The target is a PIN domain-containing protein from Cyanophyceae, possibly a single domain of the full protein.

Target sequence: MKVIIDTNVLIAANGRDCPQVTPKCQLRTGQYLRDIKENGIIVIDNQWLILKEYRNKVNQTGQPGIGDAFLKWVLTNQTNSQRCQQVKIHPSEDNSFQEFPDDPQLKKFDPSDRKFVAVALAAQDCPPIINAVDSDWAEFYEALTIYGISIEFLCGEIVSPQTTQAQVPNPP

Starting nanobody, numbered sequentially like the target and not by an antibody scheme: QVQLVESGGGLVRTGGSLRLSCAASGSDLRYLKFKWYRQAPGLQREWIATILVNGFTNYASSVEGRFTGSRENEETVYLYLNNLEPEDTAVYYCEVFVARTRERYWGQGTQVTVSS

Here is the predicted structure of the unmutated complex.
Amino acid sequence: MKVIIDTNVLIAANGRDCPQVTPKCQLRTGQYLRDIKENGIIVIDNQWLILKEYRNKVNQTGQPGIGDAFLKWVLTNQTNSQRCQQVKIHPSEDNSFQEFPDDPQLKKFDPSDRKFVAVALAAQDCPPIINAVDSDWAEFYEALTIYGISIEFLCGEIVSPQTTQAQVPNPP
Amino acid sequence: QVQLVESGGGLVRTGGSLRLSCAASGSDLRYLKFKWYRQAPGLQREWIATILVNGFTNYASSVEGRFTGSRENEETVYLYLNNLEPEDTAVYYCEVFVARTRERYWGQGTQVTVSS
């Protein structure tokens, strides 16, 4: 099982300072990260863009949470191709990427999240992007899925119904 | 249903150039992501390039700098093979991924033979 994991999954699994994260969301994200660590492959870029964001936003002080343990596991395994797939992506101007679609419907998509989309599109199998809860990803869901992006929301009870399947919506 | 036709293969001397094409036909031909693969005799099929919906192309390290992918339009892509070497001799295959259905289709392949 190959997956791209948004930073908010690690944050939710830790559970600290996350007012939008229910106990169910924390449990689900924590279980998901354990499953990937045991039986999955994480997909990241090869330029430390995703790992730098993980390190900057995942709290590594105090008692380690499940998200902290997962980050340590990724850092330890980043060069092991059986556990971590690194994908080359090409930064462009305006904090975007050559792989990111030049589409008016995506012009306002948060530049800080574009690296996850670029990795998904550059990867051989377009692995799903795993999210915990994020209304910005949900807002752009239809525009992203047109390009074959699959988005899964682990905490769907917090996000709109359009997140129940990270698949392309029916075309117009 | 999508059908793919590769063309442009042939016999060329070392240092020569070829242009391969892959043309999709059928229904629902928007948002196509194309890939090029090759298979030399006795070897496993090797990924060589991916041409994204927006036309940006990623390459395997084995061909980067010598091969160039481009997108003519929504249904047709090219692969320009430059500075060919005998090791580039293979059947070249095109794959298309249809974003809406997430289905994949393969062409029949086109033979490239590089002689010394």
């Amino acid at each position: 099982m190959k997956v791209i994991i948004d930073t908010n999954v690690l944050i939710a699994a830790n559970g600290r300072d996350c007012p939008q994260v229910t106990p169910k969301c924390q449990l689900r994200t924590g279980q998901y990260l354990r499953d990937i660590k045991e039986n999955g492959i994480i997909v990241i870029d090869n330029q430390w863009l995703i790992l730098k964001e993980y390190r900057n936003k995942v709290n590594q002080t105090g008692q380690p949470g499940i998200g902290d343990a997962f980050l340590k596991w990724v850092l330890t395994n980043q060069t092991n191709s059986q556990r971590c797939q690194q994908v080359k992506i090409h930064p462009s101007e305006d904090n975007s990427f050559q792989e990111f679609p030049d589409d008016p419907q995506l012009k306002k998509f948060d530049p800080s999240d574009r690296k996850f989309v670029a990795v998904a599109l550059a990867a051989q199998d377009c692995p799903p992007i795993i999210n915990a809860v994020d209304s910005d990803w949900a807002e752009f869901y239809e525009a992203l899925t047109i390009y074959g992006i699959s988005i899964e929301f682990l905490c769907g009870e917090i996000v709109s119904p359009q997140t129940t399947q990270a698949q392309v919506p029916n075309p117009p | 249903q999508v059908q793919l036709v590769e063309s442009g293969g042939g016999l060329v001397r070392t240092g020569g150039s070829l242009r391969l094409s892959c043309a999709a036909s059928g229904s629902d031909l928007r948002y196509l992501k194309f890939k090029w693969y090759r298979q030399a005799p006795g070897l496993q099929r090797e990924w060589i390039a991916t041409i994204l919906v927006n036309g940006f192309t990623n390459y395997a390290s084995s061909v980067e700098g010598r091969f160039t992918g481009s997108r003519e339009n929504e249904e047709t892509v090219y692969l320009y093979l430059n500075n060919l070497e005998p090791e580039d001799t293979a059947v070249y295959y095109c794959e298309v991924f249809v974003a809406r259905t997430r289905e994949r289709y393969w062409g029949q392949g086109t033979q490239v033979t590089v002689s010394s």

All structures and effects on binding described here are computational predictions, not experimental measurements.

## Mutant 1: R100Y

Binding-wise, the R100Y variant is predicted to be impaired relative to the starting design, which serves as the working design. R100, in the binder's CDR3, has no steady contact with the target, yet with tyrosine in its place the complex cannot be modelled with confidence. The substitution trades a flexible cation for an aromatic ring, but no lost contact explains the result, and R100 is retained.

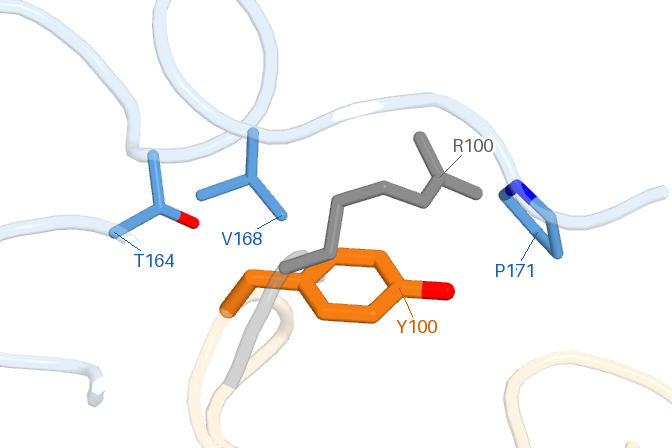
R100Y with target residues T164, V168 and P171, showing the old side chain in gray, the new one in orange and the target's residues in blue. The close-ups each come from a single predicted structure, whose polar contacts are dashed; the text follows the consensus of the predictions, so the two can differ.

## Mutant 2: N54Y

With N54Y, the binder is expected to bind less tightly. N54, in CDR2, forms a hydrogen bond with the backbone of Q98 in a target loop, whereas the mutant has no reliable binding geometry. A compact amide is well suited to reaching a nearby backbone, and the much longer tyrosine probably cannot reproduce that bond. The working design keeps N54.

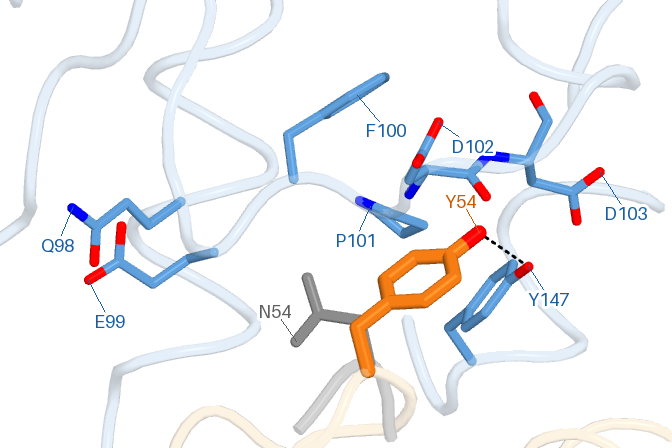
N54Y with target residues Q98 to D103 and Y147.

## Mutant 3: R100V

For the R100V variant, predicted binding to the target deteriorates. Like tyrosine, the small, branched valine leaves the binder's placement uncertain. Both substitutions remove a positive charge, which may matter in this background, but the contacts offer no explanation because R100 holds nothing steadily. The substitution is discarded.

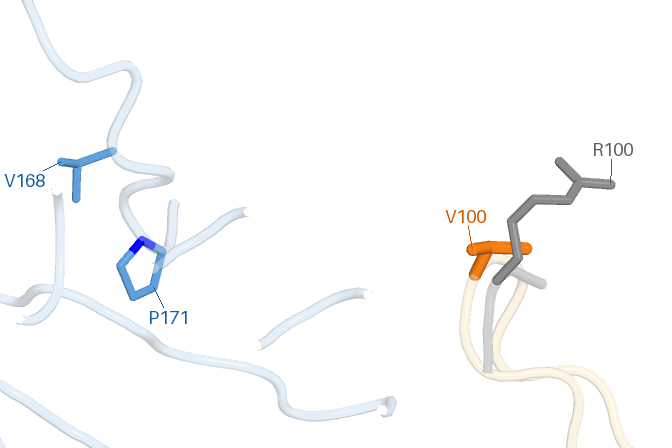
R100V with target residues V168 and P171.

## Mutant 4: K33L

Binding-wise, the K33L variant is predicted to be weakened. K33, in CDR1, donates hydrogen bonds to the backbone of target residues L121 and A123, at the end of a helix. Leucine has no side-chain donor, and no dependable complex emerges for the mutant. The starting interface may rely on these bonds for want of support elsewhere, and K33 stays.

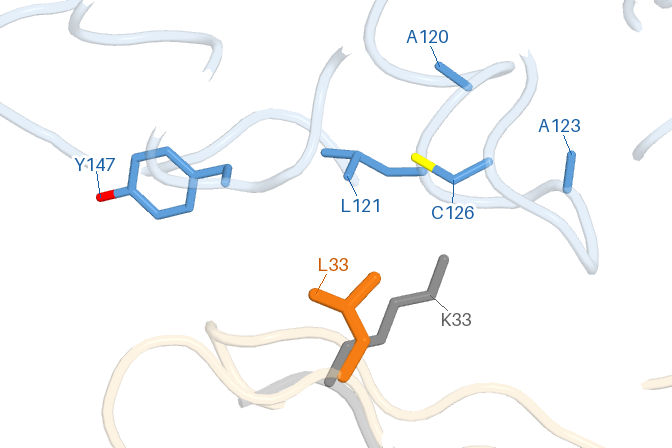
K33L with target residues A120, L121, A123, C126 and Y147.

## Mutant 5: Y31L

With Y31L, the binder is expected to hold the target less firmly. Y31, in CDR1, rests against I146 and Y147 on a target helix, while the leucine mutant does not settle into a convincing orientation. Leucine preserves hydrophobicity but lacks the reach and flat face of the ring, which suggests that this patch needs more than a nonpolar side chain. Y31 is retained.

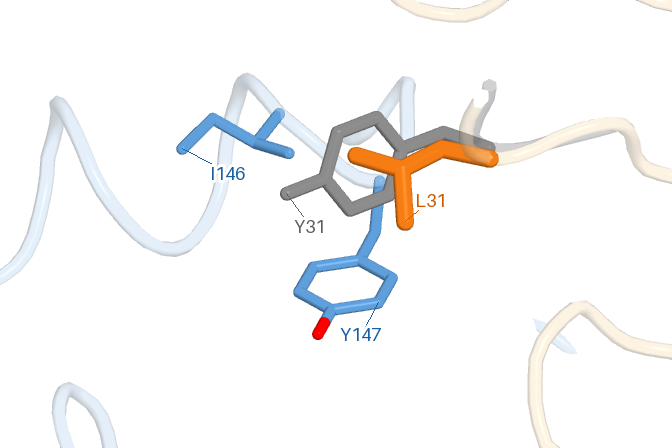
Y31L with target residues I146 and Y147.

## Mutant 6: R104H

For the R104H variant, modelled binding to the target declines. R104, in CDR3, only grazes the target's Q124 and D125, but the histidine mutant cannot be docked reliably. Histidine is shorter and mostly neutral, so a loss of attraction to the acidic D125 is plausible, although such marginal contact is weak evidence. The working design is unchanged.

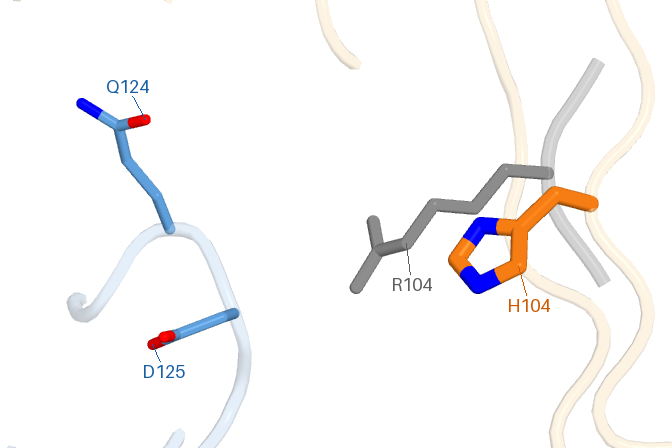
R104H with target residues Q124 and D125.

## Mutant 7: N54R

Binding-wise, the N54R variant is predicted to be impaired. It yields no trustworthy arrangement to replace the one in which N54 bonds to the backbone of the target's Q98. Arginine is a good hydrogen-bond donor and the target loop is acidic, but these features evidently do not suffice. Together with N54Y, the result suggests that the position calls for a short side chain, and N54 remains.

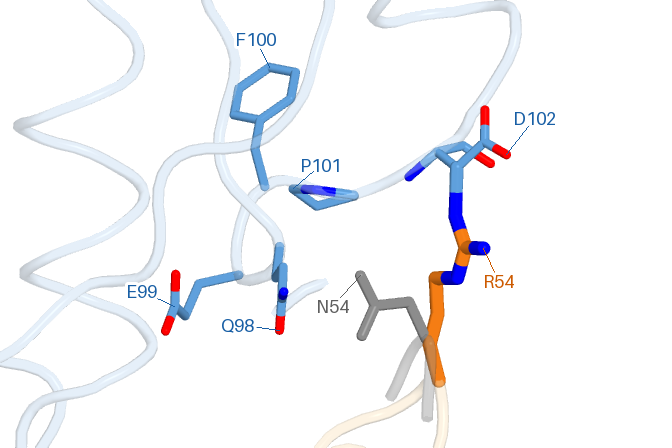
N54R with target residues Q98 to D102.

## Mutant 8: K35V, L52E and R104E

With K35V, L52E and R104E together, the binder is expected to bind less tightly. In the working design, K35 in CDR1 lies along the target's Q124 and bonds to its backbone, L52 in CDR2 leans on E99, and R104 brushes Q124 and D125. The mutant's binding mode is unresolved.

Valine cannot make the lysine's hydrogen bond, and the new glutamates would bring negative charge near the target's E99 and D125. Any of these could be responsible, and none is carried forward.

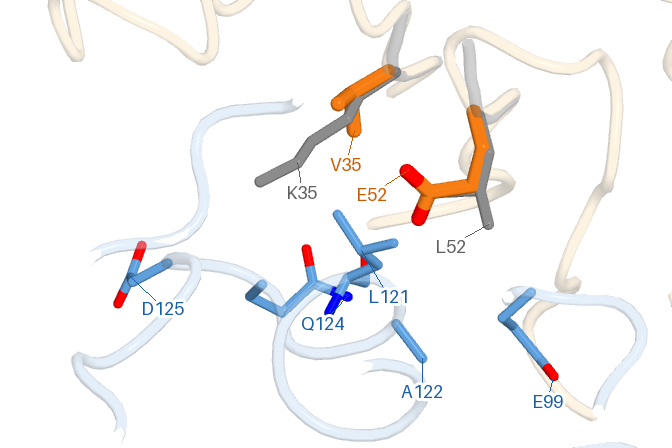
L52E and K35V, with the variant laid onto the earlier design's pose, beside target residues E99, L121, A122, Q124 and D125.

## Mutant 9: N58L

For the N58L variant, predicted binding to the target improves. N58, in CDR2, forms a hydrogen bond with the target's H90. Leucine gives this up and instead sits against A122, whose methyl group is a natural partner for an aliphatic side chain. Elsewhere, the binder's K35 gains a hydrogen bond to the target's Q124. The new nonpolar contact and this bond appear to outweigh the loss, and the mutant becomes the working design.

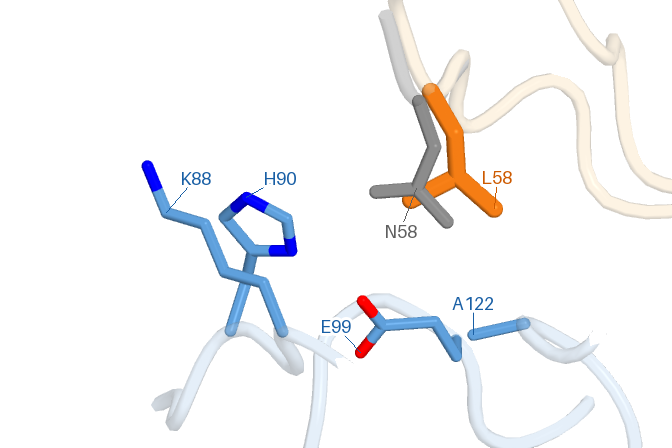
N58L with target residues K88, H90, E99 and A122.

## Mutant 10: F97M

Binding-wise, the F97M variant is predicted to be improved. F97, in CDR3, touches the target's G148 in the starting design but has no steady contact in the working design, and methionine has none either. The difference appears at the binder's R102, which gains a hydrogen bond to the backbone of the target's C126. The more flexible methionine may let CDR3 settle differently, an indirect effect that the contacts cannot confirm. F97M joins N58L in the working design.

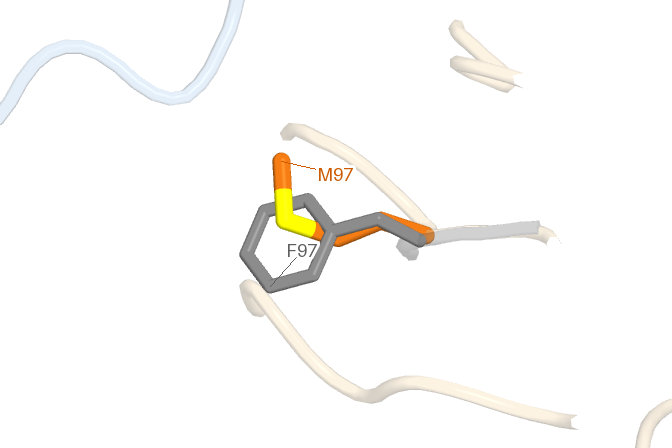
F97M, with no target residue close enough to be drawn.

## Mutant 11: L58N

With the reversion L58N, the binder is expected to bind far less tightly. L58 is seated against the target's A122, whereas the restored asparagine only skims H90, E99 and A122 and does not recover its original hydrogen bond. A new contact between the binder's L52 and the target's L121 does not compensate. In this background, asparagine seems to surrender the packing without finding a polar partner, so L58 is kept.

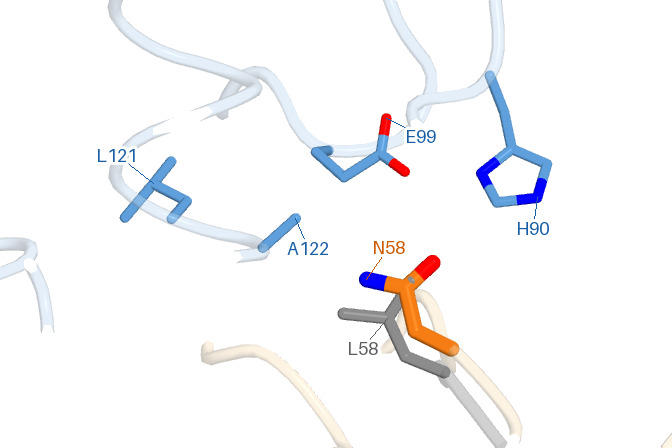
L58N with target residues H90, E99, L121 and A122.

## Mutant 12: K33I, L58N and R100Y

For the variant combining K33I, L58N and R100Y, predicted binding to the target improves. K33 in the working design bonds to the backbone of the target's L121, while I33 makes only glancing contact with L121 and Y147. N58 now lies against A122, as the leucine does. R100 has by this stage come to rest on the target's I146, with a hydrogen bond between their backbones, and Y100 preserves both interactions while also reaching V168.

V168 belongs to the target's C-terminal tail, which now engages CDR1 as well. The binder's R30 bonds to the V168 backbone, and both R30 and Y31 press against that residue. The hydrogen bond that K35 gained with N58L is lost.

Recruiting the tail plausibly outweighs the lost polar contacts, but no single substitution can be credited. R100Y and L58N are each unfavorable alone in earlier backgrounds, as is leucine at position 33, so context evidently matters. All three substitutions enter the working design.

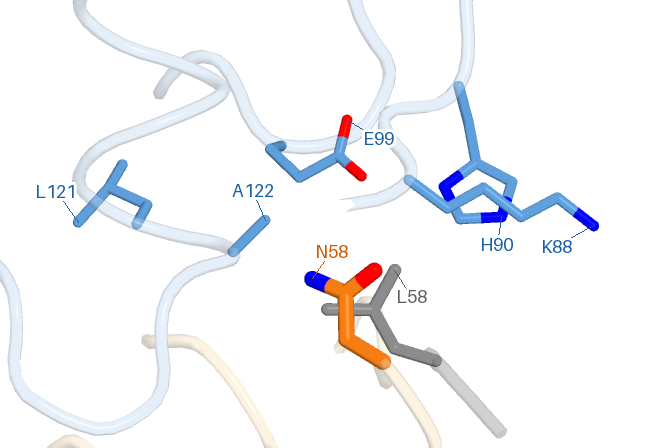
L58N with target residues K88, H90, E99, L121 and A122.

## Mutant 13: K35R

Binding-wise, the K35R variant is predicted to be improved. K35 bonds to the backbone of the target's Q124, and arginine keeps that bond while also lying against the residue. Its longer side chain and flat guanidinium group probably add contact area without sacrificing charge or donor capacity. The binder's N58 also gains a hydrogen bond to the target's E99, which may contribute. K35R is carried forward.

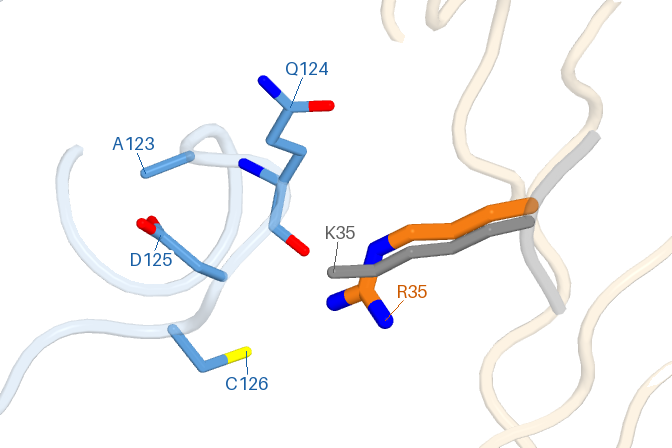
K35R with target residues A123, Q124, D125 and C126.

## Mutant 14: A99P

With A99P, the binder is expected to bind less tightly. A99, in CDR3, touches the target's Y147. Proline extends this contact to I146, and the binder's R102 picks up the target's S150. The tail, however, is less well held: R30 loses its bond to the V168 backbone, and Y31 loses both its contact with V168 and its bond to the P169 backbone. The rigid proline may shift CDR3 and the adjacent CDR1 enough to cost more than it gains. A99 stays.

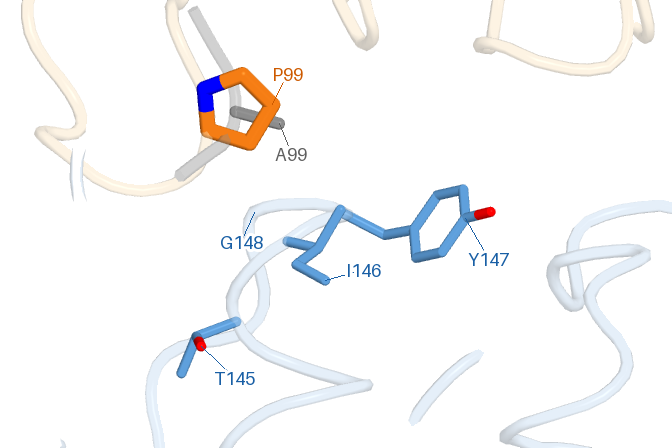
A99P with target residues T145, I146, Y147 and G148.

## Mutant 15: Y31P, L52F and F56Y

For the variant combining Y31P, L52F and F56Y, predicted binding deteriorates sharply. Y31 bridges the target's I146 and Y147 to the tail from V168 to P171, bonding to the backbone of P169 and N170. Proline retains only I146 and Y147. In CDR2, F52 adds A122 to the leucine's contacts with E99 and L121, while Y56 gains a hydrogen bond to H90 and keeps touching H90 and Q98, but loses E99.

Elsewhere in the binder, N58 bonds to H90 but leaves A122, and M97 and R102 gain contact with C126 and S150, respectively. R30 and Y100 lose their bonds to the backbones of V168 and I146. The weakened hold on the tail is a likely cause of the decline, though the substitutions are not tested separately. None is adopted.

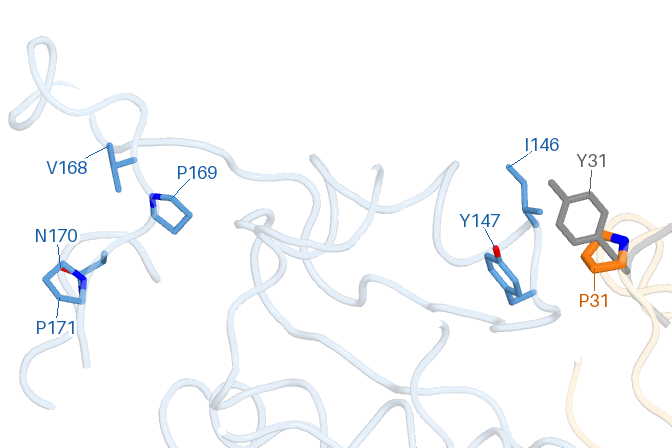
Y31P with target residues I146, Y147 and V168 to P171.

## Mutant 16: F56E

Binding-wise, the F56E variant is predicted to be severely impaired. The ring of F56 covers the target's H90, Q98 and E99, and with glutamate no credible complex is obtained. The substitution removes a broad packing surface and would place a carboxylate beside E99, so lost contact and charge repulsion probably both contribute. F56 is retained.

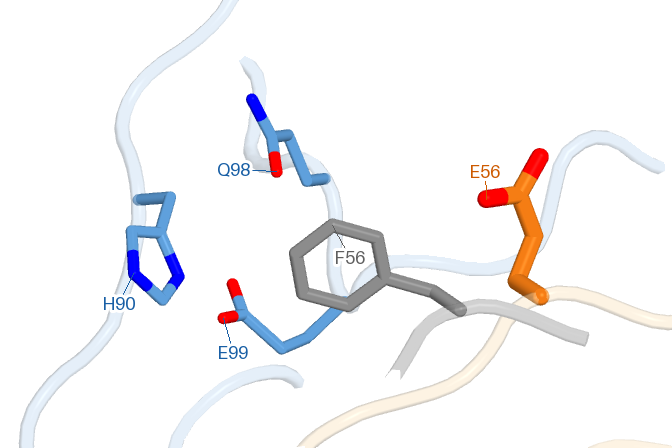
F56E with target residues H90, Q98 and E99.

## The resulting design

The best design overall is mutant 13, which carries K33I, K35R, F97M and R100Y, with position 58 returned to asparagine. Its interface is modelled with confidence, and it is predicted to bind far better than the starting nanobody.

Final sequence: QVQLVESGGGLVRTGGSLRLSCAASGSDLRYLIFRWYRQAPGLQREWIATILVNGFTNYASSVEGRFTGSRENEETVYLYLNNLEPEDTAVYYCEVMVAYTRERYWGQGTQVTVSS

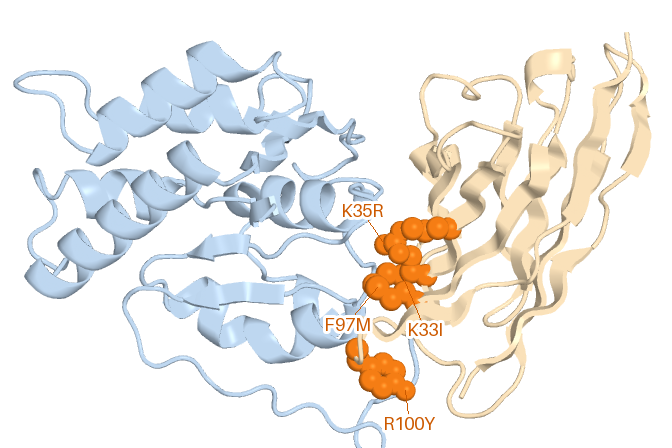
The whole final complex, with the target in pale blue, the binder in pale orange and the side chains that differ from the start as orange spheres.

## What the target wants from a binder

The predictions favor a binder that holds the target's I146 and Y147 together with its C-terminal tail. Tyrosines at binder positions 31 and 100 span both surfaces, R30 bonds to the backbone of Q165 and V168, and V53 and the small A99 rest on Y147. Exposed target backbone elsewhere suits hydrogen-bond donors of the appropriate length: arginine at 35 for Q124, which framework residue W47 also touches, arginine at 102 for C126 and G148, and the short asparagine at 54 for Q98.

Around the target's H90, Q98 and E99, the predictions favor phenylalanine at 56, flanked by L52 against E99 and L121, while framework residue E64 forms a salt bridge with the target's K88. Position 58 accepts leucine or asparagine depending on the background, provided it reaches A122, and methionine at 97 appears to help indirectly.

The predictions disfavor acidic side chains near the target's E99, long ones at 54, replacement of the ring at 31, histidine at 104 and proline at 99. Isoleucine at 33 and tyrosine at 100 are supported only when introduced together with asparagine at 58, and should not be assumed to help alone.